Interviewer: The target is a phasin domain-containing protein from Candidatus Magasanikbacteria.

Target sequence: MPNNLSYLYKNILPSLGLRDLPTDKQEQMLLKIGDIIFKRVLIRAIDSMSEAAKIEYEKLLKTKDADAGAALDFFRAKLPNFDQLVADEVAGFKKEAAEIMAQVKPATA

Starting minibinder: MDIYDEILERLAERFKEVPEDFMPVKFIKQAIHILFSYIKSSGYTPEQIKDFLRVLKNGYSKQLKDYPEARKAVIEEIDKLIKKVN

Folding the sequences together gives this model.
């Protein structure tokens, strides 16, 4: 594992520096960021589908050998704006992170 | 308190619409594929993409320690994606 994982955040959280954090902390942050953003993307995509598309998606979920990559292809086929939805969620996360960072002042930095 | 812990706590609170305890393995796998697609389009090199996926693998291995079948399924999916990176 690289000793410094901050380059992995540049396209997601460019304003959130990782200076001297231990590698295990950087891993925890990356996983948490993914949970916040991409679970929400999944829920928003499902909510945006027509009722007919939701029924198709439910059948996809029940297929025992379903390829998880097929869900991505399904979202792109059913939601013409899916890639924009992903971009919007990432941008919203960046905006909220920047606002919170501005409110949280280091006491003794 | 670690400033990054506070930032993540506040972000999780603002995004509380996502139930933290509702995470079927199928949703985890799909979220990983969405993330993978996003990082592939974000200017990372193949080696950086593999590093990203290895970080996720280590993280899910720890997060799912009490759910060995789920952990295995998620790790296998991530390993499959690592093999697809040229």
């Amino acid at each position: 594992m690289p000793n410094n994982l901050s380059y992995l955040y540049k396209n997601i959280l460019p304003s959130l520096g990782l200076r001297d954090l231990p590698t295990d902390k950087q891993e925890q942050m990356l996983l948490k960021i993914g949970d916040i953003i991409f679970k929400r993307v999944l829920i928003r995509a499902i909510d945006s589908m027509s009722e007919a598309a939701k029924i198709e998606y439910e059948k996809l979920l029940k297929t025992k050998d379903a390829d998880a990559g097929a869900a991505l292809d399904f979202f792109r086929a059913k939601l013409p704006n899916f890639d924009q939805l992903v971009a919007d969620e990432v941008a919203g996360f960046k905006k909220e992170a920047a606002e919170i960072m501005a409110q949280v002042k280091p006491a003794t930095a | 308190m670690d400033i990054y812990d506070e930032i993540l706590e506040r972000l999780a609170e603002r995004f509380k619409e996502v139930p933290e305890d509702f995470m079927p393995v199928k949703f985890i796998k799909q979220a990983i594929h969405i993330l993978f697609s996003y990082i592939k389009s974000s200017g990372y090199t193949p080696e950086q993409i593999k590093d990203f996926l290895r970080v996720l693998k280590n993280g899910y291995s720890k997060q799912l320690k009490d759910y060995p079948e789920a952990r295995k399924a998620v790790i296998e999916e991530i390993d499959k994606l690592i093999k697809k990176v040229n």

Designer: Every structure and outcome here is a model's prediction, plausible but unverified by measurement.

Interviewer: The first trial makes Q48E and F52Y in the binder's third helix. Q48 rests on target Y7, and F52 on target L8 and L30. Do they weaken binding?

Designer: No, predicted binding is stronger, and this becomes the reference. E48 keeps Y7 and forms a salt bridge with target K10, while Y52 adds target I12 to its packing. Either could explain the gain.

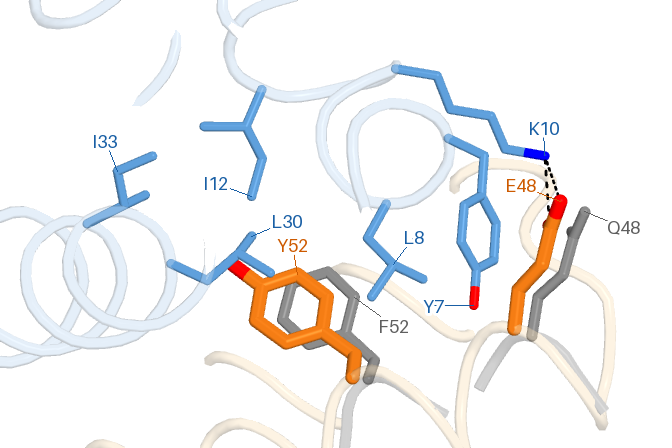
Q48E and F52Y near target Y7, L8, K10, I12 and L30, with old side chains gray, new ones orange and target residues blue. Here and below, any dashes link polar atoms that lie close in one sampled model; the description keeps to bonds found in a majority of the models.

Interviewer: A31, in the second helix, touches target F38 and K39. Does A31Q bind more tightly than the reference?

Designer: Yes, more tightly in the model, so it is kept. Q31 lies against target G34 and F38 and hydrogen-bonds to the backbone of D35. Glycine probably leaves room for a longer side chain to reach that backbone.

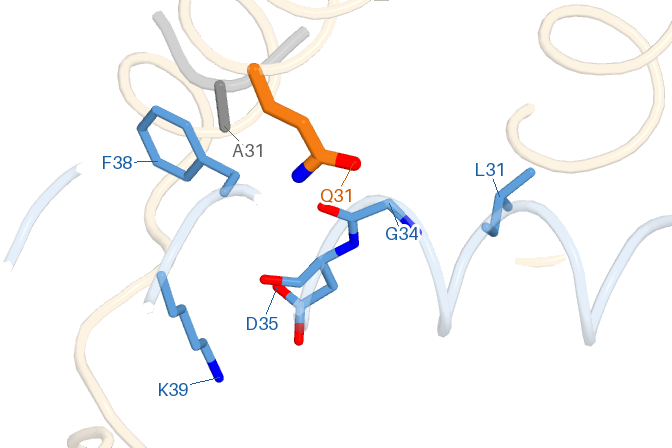
A31Q beside target G34, D35, F38 and K39.

Interviewer: Further along that helix, Y38 covers target V86, A87 and V90. Does Y38V hold on as well?

Designer: No, it is predicted to hold far less well. Valine only grazes V86, and binder S37 loses its hydrogen bond to target R76. Valine is probably too short for this hydrophobic patch.

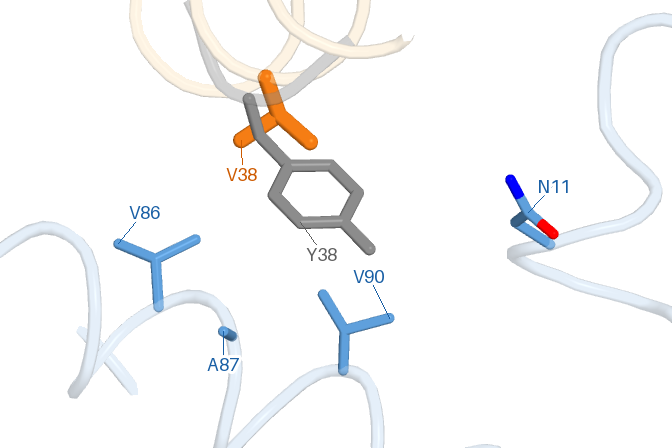
Y38V facing target V86, A87 and V90.

Interviewer: Rate F15V, E20L and M23Q, in the loop after the first helix. F15 contacts target I36, R40 and E96, E20 brushes K39, and M23 meets F38 and K39.

Designer: Beneficial, the model suggests, and all three carry forward. V15 sits against target K39, R40 and I43, L20 reaches L42, and Q23 has no stable partner. The loop may fit better with its hydrophobic groups redistributed, but no substitution can take sole credit.

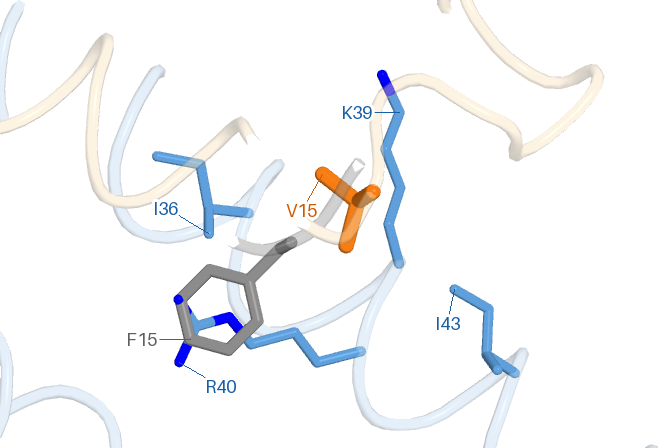
F15V near target I36, K39, R40 and I43, with the old binder overlaid on the new pose.

Interviewer: Loop residue S42 skims target N11, and Y60, in the third helix, lies on target L31. Do S42G and Y60Q enhance affinity?

Designer: No, predicted affinity is comparable, and the reference stands. G42 has no lasting contact, while Q60 still covers L31, so the ring seems dispensable.

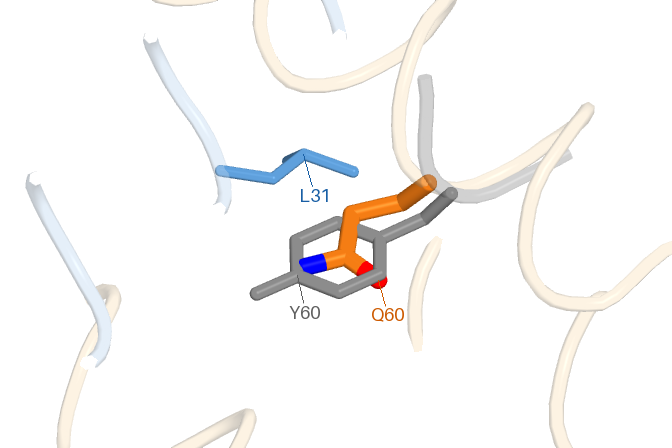
Y60Q beside target L31.

Interviewer: Determine whether binding rises after R10A, V18L and F27W. R10, in the first helix, touches target I100 and hydrogen-bonds to Q103. Loop residue V18 meets target K39 and I43, and F27, in the second helix, meets F38, L42 and L61.

Designer: No, predicted binding falls sharply, and the pose shifts. A10 loses both partners, L18 moves to target L42, and W27 to D35 and K39. Tryptophan may be too bulky for the original site, though it is not tested alone.

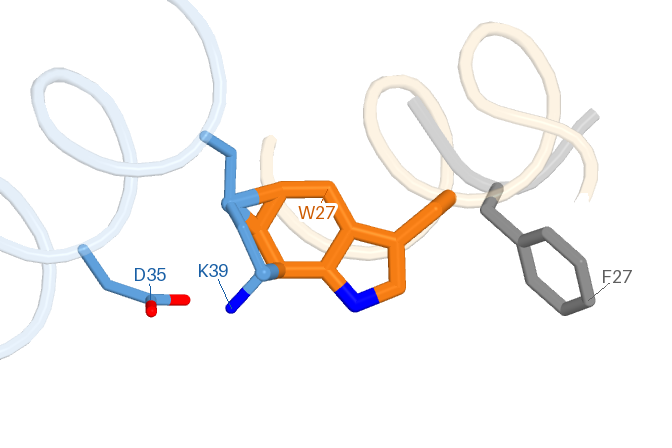
F27W near target D35 and K39, with the old binder overlaid on the new pose.

Interviewer: Now F27W comes with S37V and D51R. S37 hydrogen-bonds to target R76, and D51, in the third helix, has no regular partner. Is this a weaker binder?

Designer: Yes, much weaker by prediction. W27 hydrogen-bonds to target D35 but leaves L61. V37 trades the R76 bond for contact with target L72 and D83, and R51 reaches P2 and Y7. Tryptophan is again suspect, but so is losing serine's hydroxyl.

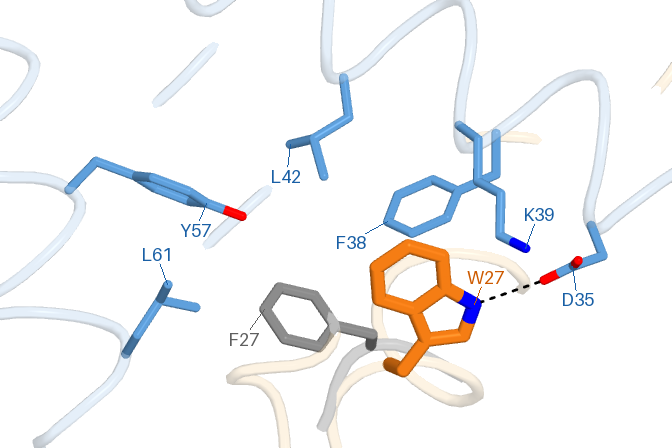
F27W among target D35, F38, K39, L42, Y57 and L61.

Interviewer: Take R10E and F27L, replacing the arginine at target I100 and Q103 and the ring at F38, L42 and L61. Is binding tighter?

Designer: No, about as tight in the model, so neither is kept. E10 retains I100 without the Q103 bond, and L27 retains only F38. A smaller hydrophobic residue seems acceptable there.

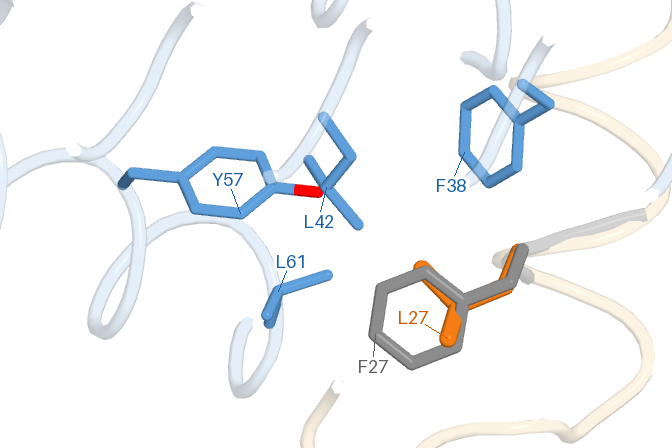
F27L near target F38, L42, Y57 and L61.

Interviewer: E6, in the first helix, grazes target V104, and Y38 covers V86, A87 and V90. With E6R and Y38Q, does the binder hold on as well?

Designer: No, it is predicted to do far worse, with no reliable placement on the target. New contacts cannot be read, but a polar amide plausibly suits that hydrophobic patch poorly.

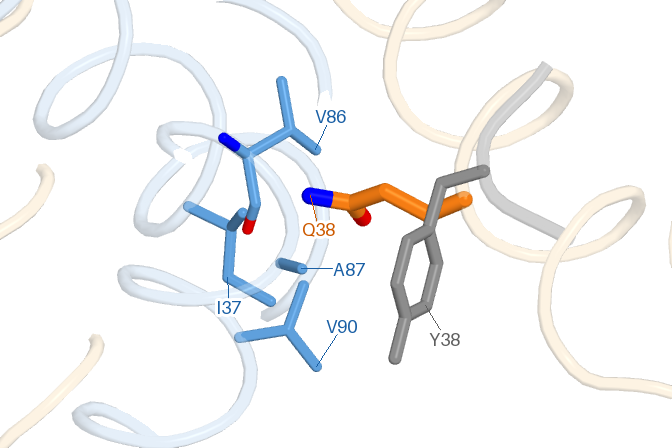
Y38Q near target V86, A87 and V90, with the variant overlaid on the earlier pose.

Interviewer: Rate Y38Q alongside R10Y and R14K. R10 meets target I100 and Q103, while R14, also in the first helix, pairs with target E96 and sits near the like-charged R40.

Designer: Most likely very harmful, as the model again finds no convincing pose. Y38Q is common to both trials, which implicates it without clearing the other substitutions.

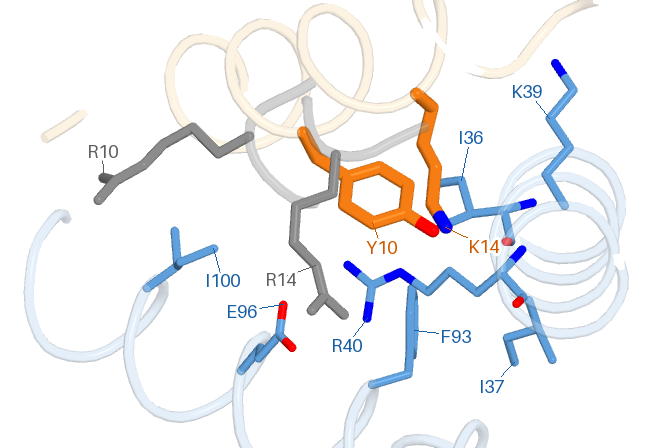
R10Y and R14K near target R40, F93, E96 and I100, with the variant overlaid on the earlier pose.

Interviewer: Y4, in the first helix, nestles among target L16, L18, L21, M29 and M101 and hydrogen-bonds to L16's backbone. F27 lies on target F38, L42 and L61. Do Y4N and F27E enhance affinity?

Designer: No, computed affinity is diminished. N4 keeps only M29, and E27 hardly reaches F38. Both put polar groups on hydrophobic surfaces, so either could be responsible.

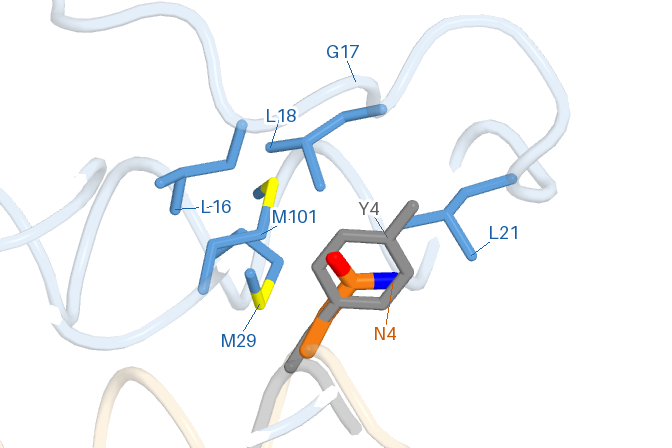
Y4N among target L16, L18, L21, M29 and M101.

Interviewer: Does binding rise after K26V, Q31I and D51L? K26, in the second helix, touches target L61 and hydrogen-bonds to the backbone of L61 and T63. Q31 bonds to target D35's backbone, and D51 lacks a steady partner.

Designer: No, it is expected to fall. V26 still touches target L61, I31 touches G34, D35 and F38, and L51 finds Y7. Neither valine's nor isoleucine's side chain can hydrogen-bond, and the added packing apparently fails to compensate.

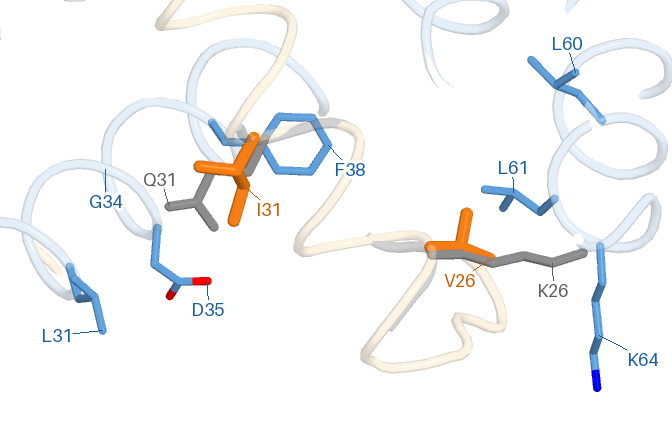
K26V and Q31I near target G34, D35, F38 and L61.

Interviewer: In the current reference, E48 simply rests on target Y7. Does E48S weaken the binder?

Designer: Not weaker, just equivalent in the prediction, and the reference stays. S48 makes no stable contact, which suggests that glutamate contributes little here.

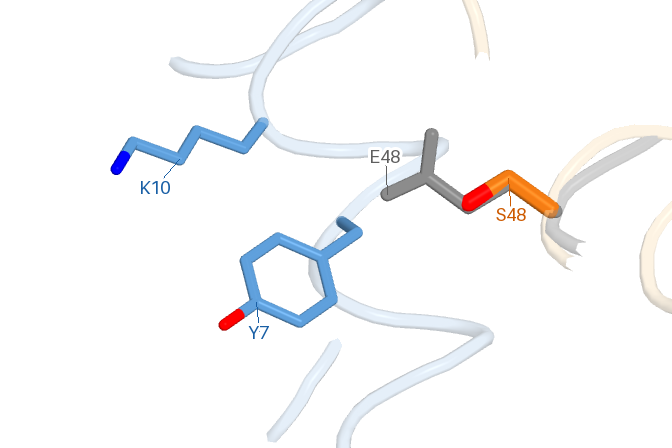
E48S near target Y7 and K10.

Interviewer: Q31S and E48K replace the glutamine at target G34, D35 and F38 and the glutamate at Y7. Do they bind more tightly?

Designer: No, far less tightly by prediction, and no trustworthy pose emerges. Serine may be too short to reach D35's backbone, and lysine could repel target K10.

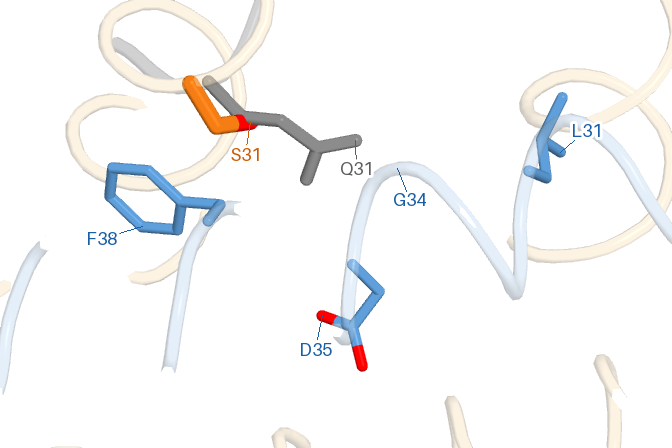
Q31S near target G34, D35 and F38, with the variant overlaid on the earlier pose.

Interviewer: What about H33F, Y44H and Y52Q? H33, in the second helix, meets target A68 and G69. Loop residue Y44 covers target Y7, L8 and N11, and Y52 covers L8 and L30. Is the hold as good?

Designer: No, the modelled hold is much poorer. F33 adds target L72, but H44 only brushes Y7 and K10, and Q52 only Y7 and L8. Losing both tyrosines probably loosens the grip on the target's N-terminal region.

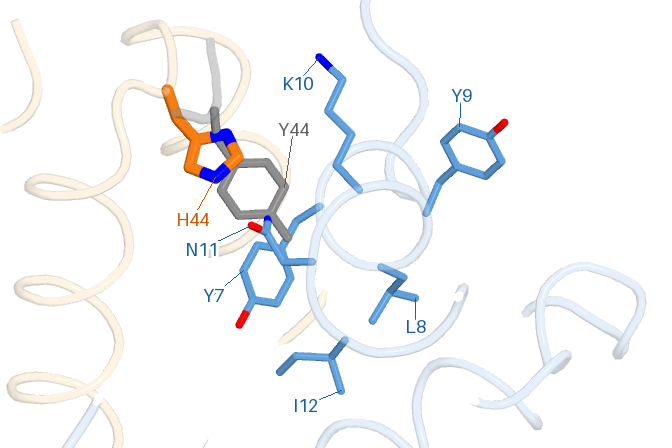
Y44H beside target Y7, L8, K10 and N11.

Interviewer: Rate V15F, L35F and E48Q. V15 lies on target K39, R40 and I43, L35 in the second helix on G34, and E48 on Y7.

Designer: Most likely severely harmful, since the model cannot place the binder with confidence. Positions 15 and 48 return to their starting residues, so suspicion leans toward F35 crowding target G34, though that is unproven.

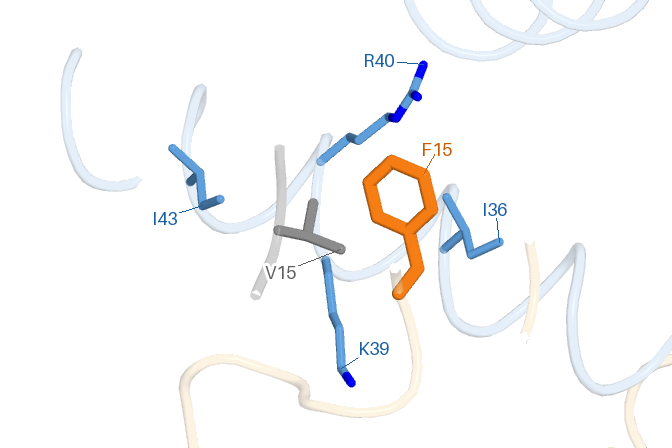
V15F near target I36, K39, R40 and I43, with the variant overlaid on the earlier pose.

Interviewer: Do K26Q, Y38L and V55S enhance affinity? K26 bonds to the target backbone at L61 and T63, Y38 covers V86, A87 and V90, and V55, in the third helix, touches target L5, E27 and L30.

Designer: Yes, predicted affinity is enhanced, making this the reference. Q26 hydrogen-bonds to the backbone of target T63, K64 and A66, and S55 to that of N4. L38 keeps only V86, so leucine may offer enough hydrophobic reach where valine does not. The new hydrogen bonds could explain the gain, but the substitutions are not separated.

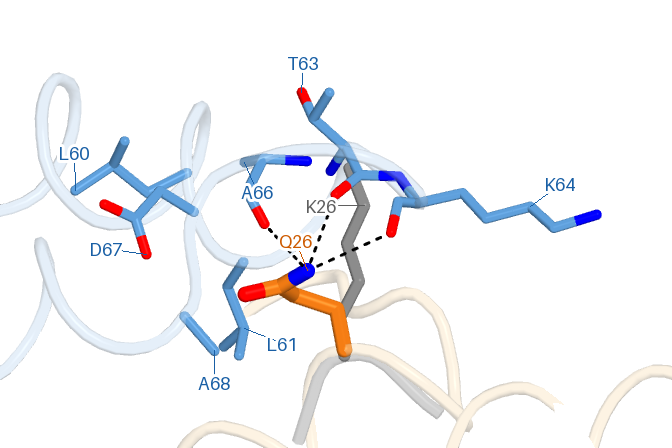
K26Q near target L61, T63, K64, A66 and A68.

Interviewer: Which design is best overall?

Designer: That one, predicted to bind far better than the start. It carries F15V, E20L, M23Q, K26Q, A31Q, Y38L, Q48E, F52Y and V55S.

Final sequence: MDIYDEILERLAERVKEVPLDFQPVQFIKQQIHILFSLIKSSGYTPEEIKDYLRSLKNGYSKQLKDYPEARKAVIEEIDKLIKKVN

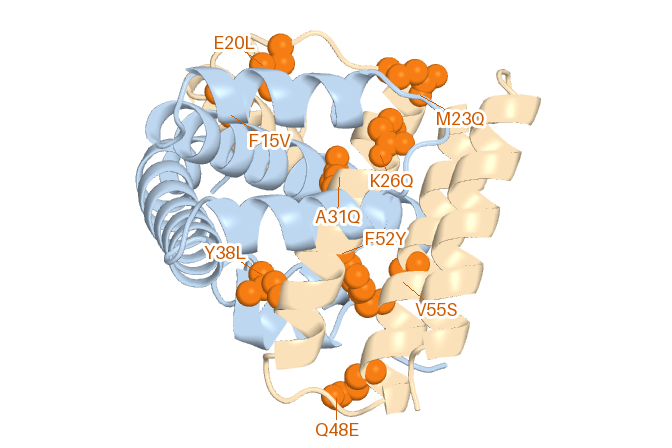
The final complex, with the target pale blue, the binder pale orange and side chains that differ from the start as orange spheres.

Interviewer: What does this target want from a binder?

Designer: The predictions favor hydrophobic cover at several sites: binder Y4 against target L16, L18 and L21, phenylalanine or leucine at 27 against target F38, and leucine or tyrosine at 38 against target V86. They also favor tyrosines at 44 and 52, near the target's N-terminus.

Polar side chains appear useful where they reach the target's backbone, most clearly glutamine at 31 and probably glutamine at 26 and serine at 55. Positions 42, 48 and 60 tolerate some change.

The predictions argue against valine at 38. More tentatively, because these come with other substitutions, they disfavor glutamine at 38, tryptophan at 27, phenylalanine at 35, and polar replacements for binder Y4 and F27.